# Tuning a minibinder against an AlpA family phage regulatory protein

The surface this binder covers combines a helical patch, where a tryptophan sits among lysines and serines, with a neighbouring loop and strand that present an arginine and threonines. It belongs to an AlpA family phage regulatory protein from bacteria, and the binder is a helical minibinder of 94 residues.

Target sequence: MSKANCIPETGLVRLDRIVGPNGLVPVSKSSWWAGIKTGRFPKPVKLGPRTTAWRIEDIRVLIERGAP

Starting binder: PSIPELIKELKRIIKENAESDEGALVEVAEDLVEDAEARPEAEMLMNYFIFMKASEKDSPQAREIARAIIKVIIKIFNLVTGKDYTDAEMAALQ

Folding the sequences together gives this model.
Amino acid sequence: MSKANCIPETGLVRLDRIVGPNGLVPVSKSSWWAGIKTGRFPKPVKLGPRTTAWRIEDIRVLIERGAP
Amino acid sequence: PSIPELIKELKRIIKENAESDEGALVEVAEDLVEDAEARPEAEMLMNYFIFMKASEKDSPQAREIARAIIKVIIKIFNLVTGKDYTDAEMAALQ
């Protein structure tokens, strides 16, 4: 099962790893995009004109702040 | 127009702007199309409306693209809800 190394401890993650039923953050895709514009969620890094990702550290900070 | 025809209009806007410097905005518009094809819902459409309204301030090109998409979002929202909201009325729902 060598094809199963999907989640690095550092680096960049794409939207499908952040949201959805198995994602790190339990919100819908549309809520995620709206929250970026309202400042609730971290801004993405552009990897190219049509390639958007997030720093895993920014996602970790978000999760740590939401934990009681 | 029907929801499938409105989705086709969104796809046309995306295609017209495929080479735009506003690639992140176009990427979000593609996500809107996927979500609308799967299940057009009022809350989802409102969330994309919020995103597109905020995006109008990013640049003149973003304003042009976002405004075109907003017109279609409002039409789909009105079909789903049975209402007749304008841009300003929909913005006030927040």

Every structure and outcome here is a computational prediction, and none has been tested at the bench. Each step makes one or more replacements in the parent sequence, meaning the best design so far.

## Step 1: F51Y

F51, on binder helix 3, rests against target W33 and K37. When you put F51Y into the binder, predicted affinity rises, and the variant becomes the parent sequence.

Tyrosine keeps both partners. Elsewhere, binder A24 gains a backbone hydrogen bond with target P49, while binder E27 loses its bond to the backbone of target T51. A ring with a polar tip may suit a site beside a lysine, although no new contact at position 51 explains the gain.

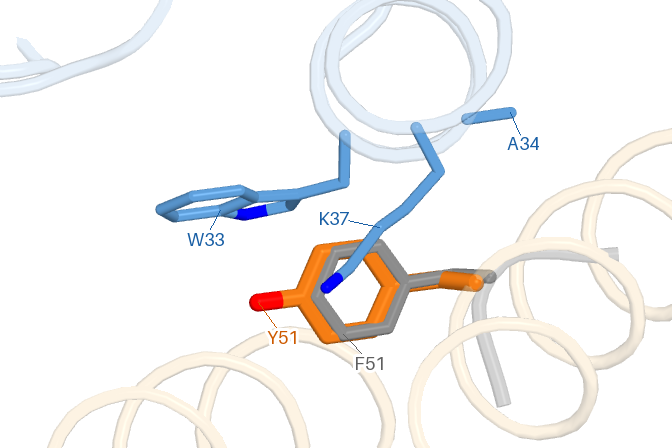
F51Y beside target W33, A34 and K37, with the old side chain gray, the new one orange and target residues blue. Each close-up shows one of several predicted models, with close polar atoms joined by dashes; some don't hold up in repeat predictions, and the text doesn't count them.

## Step 2: E27Q and D35K

On binder helix 2, E27 hydrogen bonds to the backbone and side chain of target T52, and D35 forms a salt bridge with target K29. This variant's engagement with the target likely fades sharply, so the parent sequence stays.

No reliable bound arrangement emerges. Glutamine removes a negative charge and lysine reverses another, which probably suits this basic surface poorly, but their effects cannot be separated.

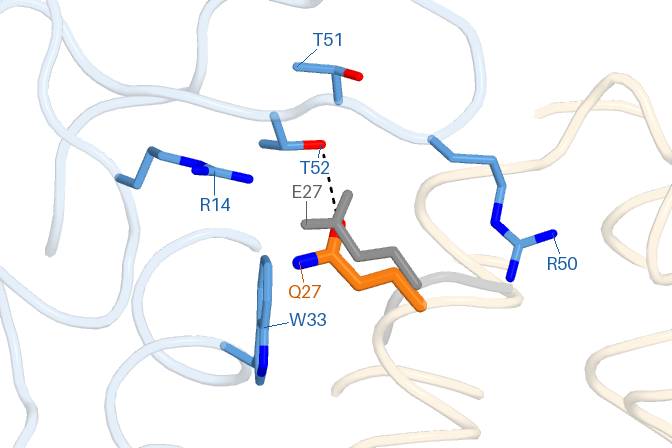
E27Q with target R14, W33, R50, T51 and T52.

## Step 3: E30A and Y51W

Binder E30, on helix 2, pairs with target R50, while binder Y51 lies against target W33 and K37. This variant's binding is predicted to be far weaker than that of the parent sequence.

Tryptophan still reaches the same partners, but alanine has no lasting contact. The missing salt bridge is a plausible cause, and the larger ring may also fit less well.

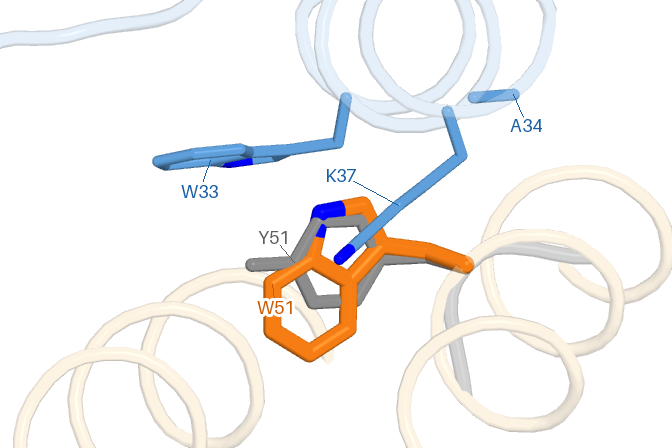
Y51W with target W33, A34 and K37.

## Step 4: E30R, E34D, D35E and N47F

Binder E30 pairs with target R50, and binder E34 and D35 with target K29. N47, on binder helix 3, hydrogen bonds to target S30 and S31 and touches A34. Together, these replacements are thought to leave the binder much less able to bind.

The complex cannot be placed with confidence. Arginine facing arginine and a phenyl ring among serines both look unfavourable, though neither is tested alone.

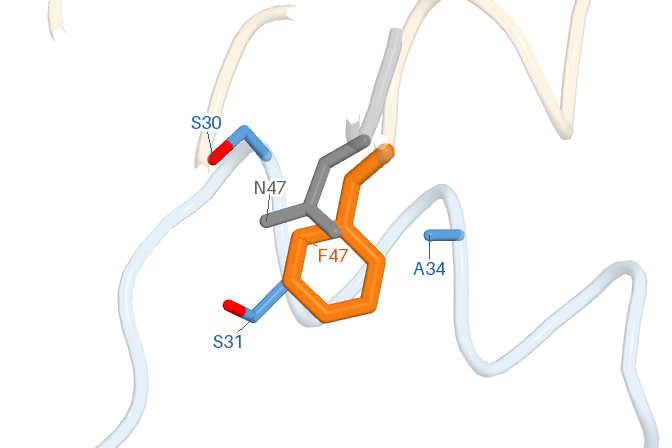
N47F, laid onto the earlier design's pose, with target S30, S31 and A34.

## Step 5: A68Q

A68 sits on binder helix 4 and makes no regular contact with the target. The computed effect of A68Q on binding, judged against the parent sequence, is a large reduction.

The binding mode becomes uncertain, and interface contacts do not explain why. Perhaps the longer, polar side chain disturbs the packing of the binder's own helices.

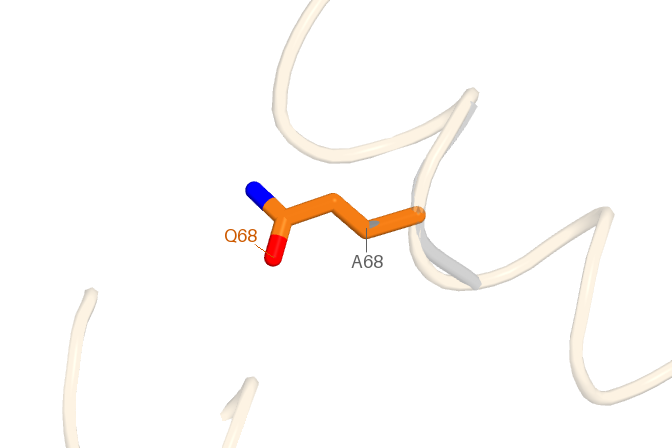
A68Q, laid onto the earlier design's pose, with no target residue near enough to draw.

## Step 6: N47M

Binder N47 offers its amide to target S30 and S31 and lies against A34. The N47M variant's affinity probably sinks far below that of the parent sequence.

There is no dependable pose to inspect, but this time the replacement stands alone. Methionine is longer and cannot reproduce the amide's hydrogen bonds, suggesting that the serines need a compact polar partner.

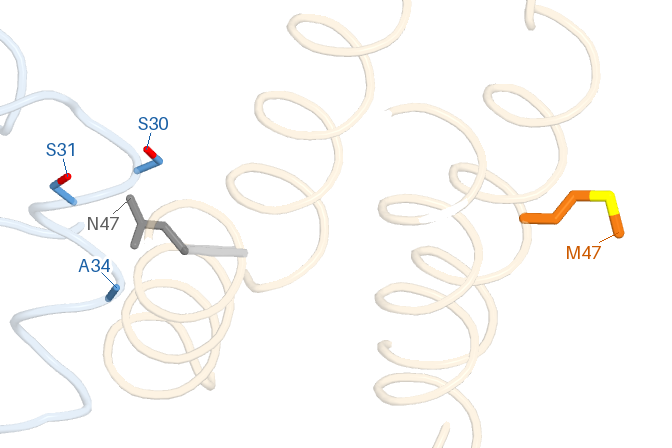
N47M, overlaid on the earlier design's pose, near target S30, S31 and A34.

## Step 7: E34V and N47P

Binder E34 forms a salt bridge with target K29, and binder N47 bonds to target S30 and S31. When you put E34V and N47P into the binder, predicted affinity falls steeply.

The variant finds no convincing position on the target. Both polar groups are gone, and proline, which lacks a backbone NH, may also distort helix 3.

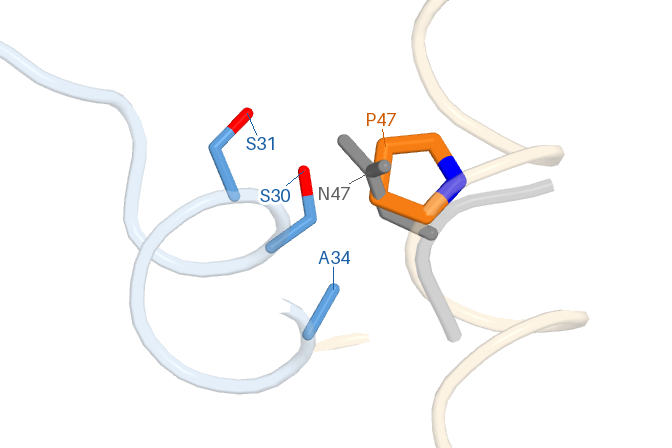
N47P with target S30, S31 and A34.

## Step 8: G23Y, A24I, V28K and N47Y

On binder helix 2, G23 grazes target P49 and R50, A24 bonds to the backbone of target P49, and V28 leans on target W33. Binder N47 again faces the target serines. This variant's engagement likely fades severely.

Its placement is unresolved. Losing the asparagine could be enough, as step 6 suggests, but the added bulk and a charge beside the tryptophan may contribute.

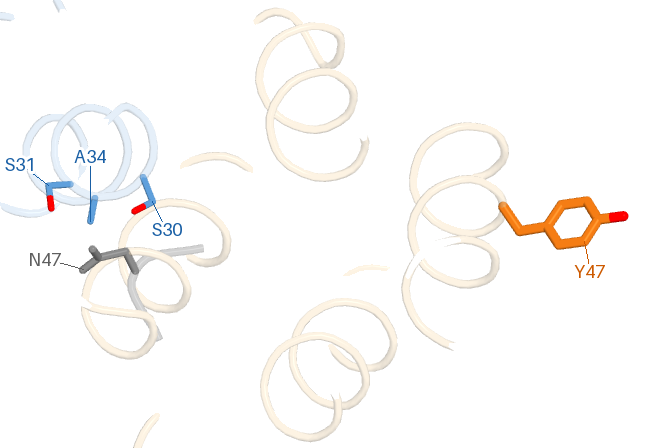
N47Y, laid onto the earlier design's pose, beside target S30, S31 and A34.

## Step 9: L45A and R63A

Neither L45, on binder helix 3, nor R63, on helix 4, consistently touches the target. The double alanine variant's binding is modelled as stronger than that of the parent sequence, and both replacements carry forward.

The alanines also stay out of the interface, and binder M44 loses its contact with target S30, so the contacts do not explain the gain. Altered helix packing or reduced positive charge might be responsible.

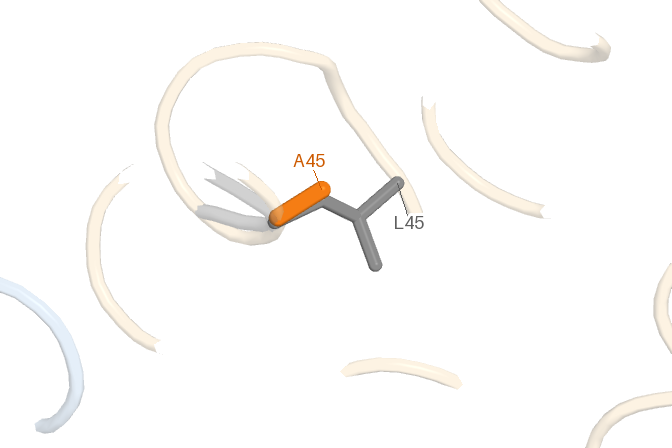
L45A, with no target residue close enough to show.

## Step 10: A24E, V26I, E41G and Q61K

Binder A24 bonds to the backbone of target P49, and binder V26 rests on target R50. Binder E41, in a loop, and Q61, on helix 4, have no persistent target partners. This set is thought to leave the binder better able to bind, and the variant becomes the parent sequence.

E24 trades the backbone bond for contact with target W33 and K46, including a salt bridge to the lysine. I26 stays against target R50. Binder E27 now touches that arginine too and regains its bond to the target T51 backbone, while binder Y48 leaves target W33. The new charge pair is an attractive explanation, but the credit belongs to the whole set.

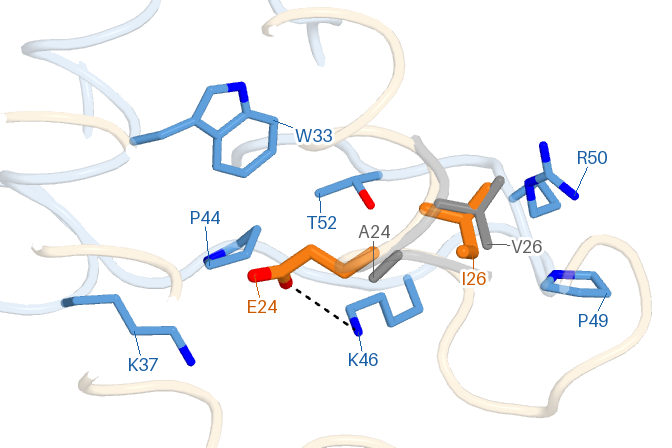
A24E and V26I with target residues including W33, K46, P49 and R50.

## Step 11: E34D and D35L

Binder E34 and D35 both pair with target K29. The predicted effect of these replacements, judged against the parent sequence, is a reduction in binding.

D34 keeps the charge but loses the salt bridge, probably for lack of reach, and L35 only brushes target S30. Binder E27 also loses its bonds to the target backbone. A hydrogen bond gained between binder S55 and target K37 apparently does not compensate.

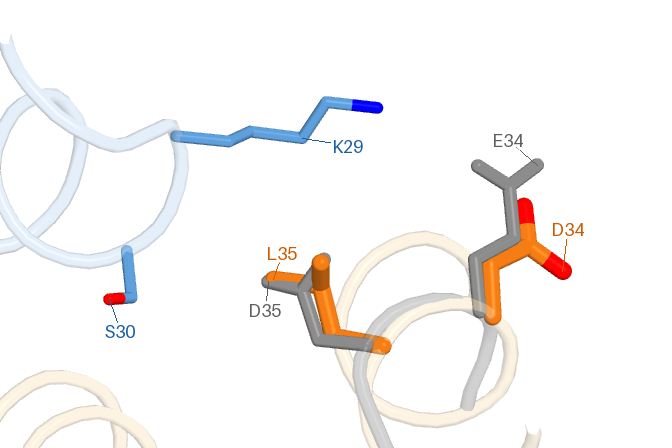
D35L and E34D with target K29 and S30.

## Step 12: G23R, D31W, Y48N and I50H

D31, on binder helix 2, pairs with target K29 and hydrogen bonds to W33. Binder G23 skims target P49 and R50, while binder Y48 and I50 touch target S30 and A34, respectively. This variant's affinity probably drops far below that of the parent sequence.

No trustworthy complex results. Tryptophan cannot supply the aspartate's charge, and the new arginine may repel target R50, but any of the four could contribute.

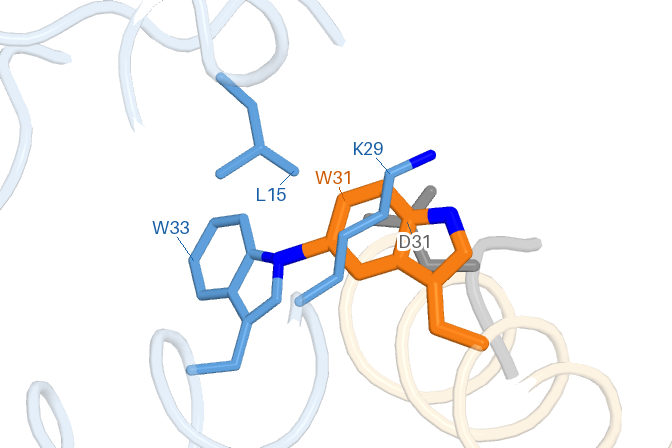
D31W with target L15, K29 and W33.

## Step 13: Y51F

Binder Y51 sits against target W33 and K37, and this replacement restores the starting residue. When you put Y51F into the binder, expected affinity falls sharply.

The pose becomes uncertain although only a hydroxyl is removed. The direction agrees with step 1, but the contacts do not explain the size. The starting binder docks with phenylalanine here, so the penalty may depend on the surrounding sequence.

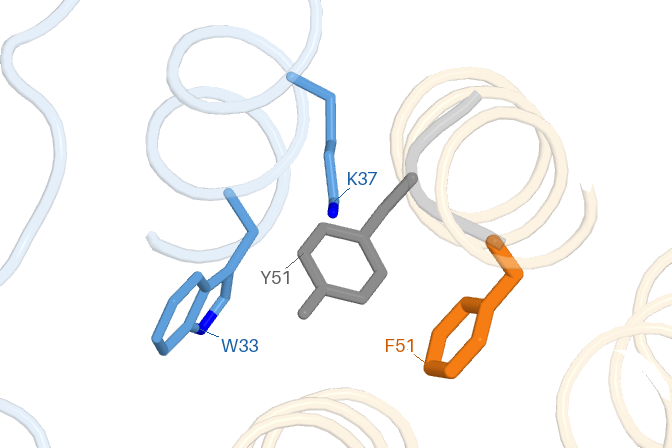
Y51F, overlaid on the earlier design's pose, with target W33 and K37.

## Step 14: Y48K and A54R

On binder helix 3, Y48 contacts target S30 and A54 contacts target K37. This variant's engagement likely fades a great deal.

R54 reaches target K37 and T38, and binder S55 gains a bond to K37, but K48 hardly meets target S30. Binder E27 loses its hold on target R50 and the T51 and T52 backbone. Extra positive charge near the target's lysines may shift the whole binder.

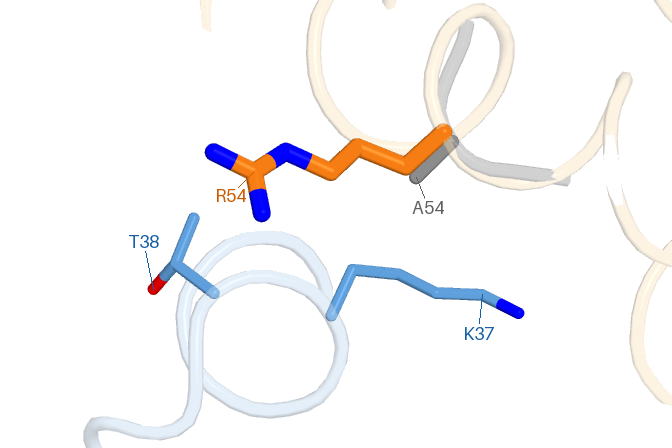
A54R with target K37 and T38.

## Step 15: E27A and I50V

Binder E27 lies along target R50 and bonds to T51 and T52, while binder I50 covers target A34. Binding of this variant is computed to be weaker than that of the parent sequence.

Valine keeps its partner, but A27 makes no stable contact, and binder E24 separates from target K46. Losing the glutamate's hydrogen bonds seems the likelier cause, though it is not isolated here.

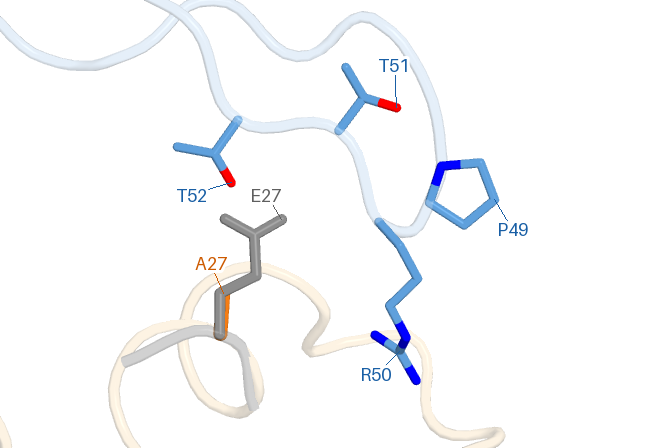
E27A with target P49, R50, T51 and T52.

## Step 16: D35T and E43D

Binder D35 pairs with target K29, and E43, on binder helix 3, only just reaches target S31. These replacements are thought to leave the binder far less able to bind.

Neither new residue holds a target contact. Binder E27 and E30 both let go of target R50, and E27 loses its bond to target T51. Removing a charge pair may loosen helix 2 more widely, although E43D could share the blame.

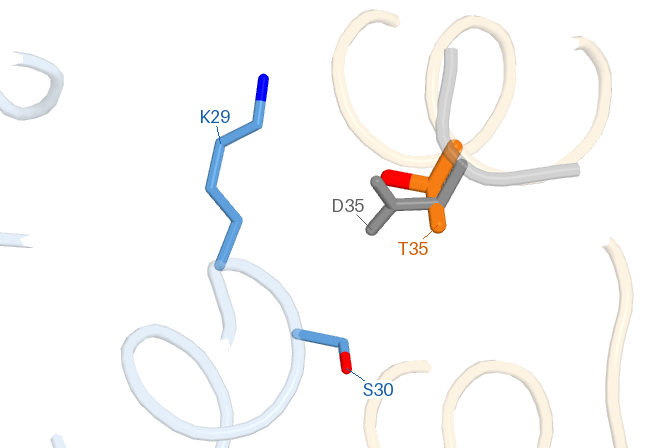
D35T with target K29 and S30.

## Step 17: E27W

Binder E27 touches target R50 and hydrogen bonds to the T51 and T52 backbone and the T52 side chain. The modelled effect of E27W on binding is a large reduction relative to the parent sequence.

Tryptophan settles against target L15, W33, T52 and W54, but the hydrogen bonds disappear. Nonpolar contact apparently cannot substitute for a carboxylate that satisfies the strand's polar groups.

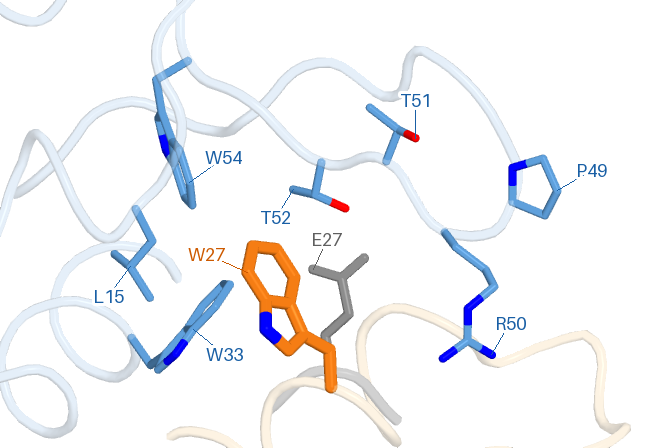
E27W with target residues including L15, W33, T52 and W54.

## What this target wants from a binder

The best design overall comes from step 10 and is predicted to bind far better than the start, with a confidently modelled interface. It carries A24E, V26I, E41G, L45A, F51Y, Q61K and R63A.

Final binder: PSIPELIKELKRIIKENAESDEGELIEVAEDLVEDAEARPGAEMAMNYFIYMKASEKDSPKAAEIARAIIKVIIKIFNLVTGKDYTDAEMAALQ

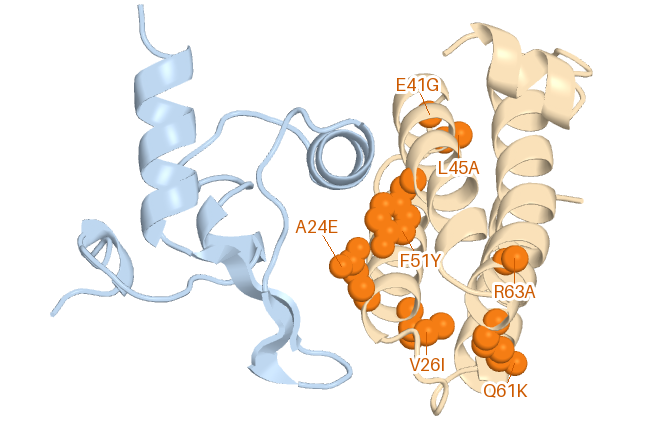
The whole final complex, with the target pale blue, the binder pale orange and side chains that differ from the start as orange spheres.

The predictions favour an acidic face on binder helix 2. E24 meets target K46, E30 meets target R50, and D31, E34 and D35 gather around target K29. Binder E27 supplies hydrogen bonds to the target strand at T51 and T52, while the nonpolar binder residues I26 and V28 rest on target R50 and W33, respectively.

On helix 3, they favour a small amide at position 47 for target S30 and S31, and tyrosine over phenylalanine at 51 against target W33 and K37. Binder Y48, I50 and A54 add close packing, and binder D58 pairs with target K37.

They disfavour variants that strip acids from helix 2, add positive charge to the binding face, or put bulky side chains at 27 or 47. Away from the interface, they also favour keeping alanine at binder position 68, where glutamine alone is enough to unsettle the modelled complex.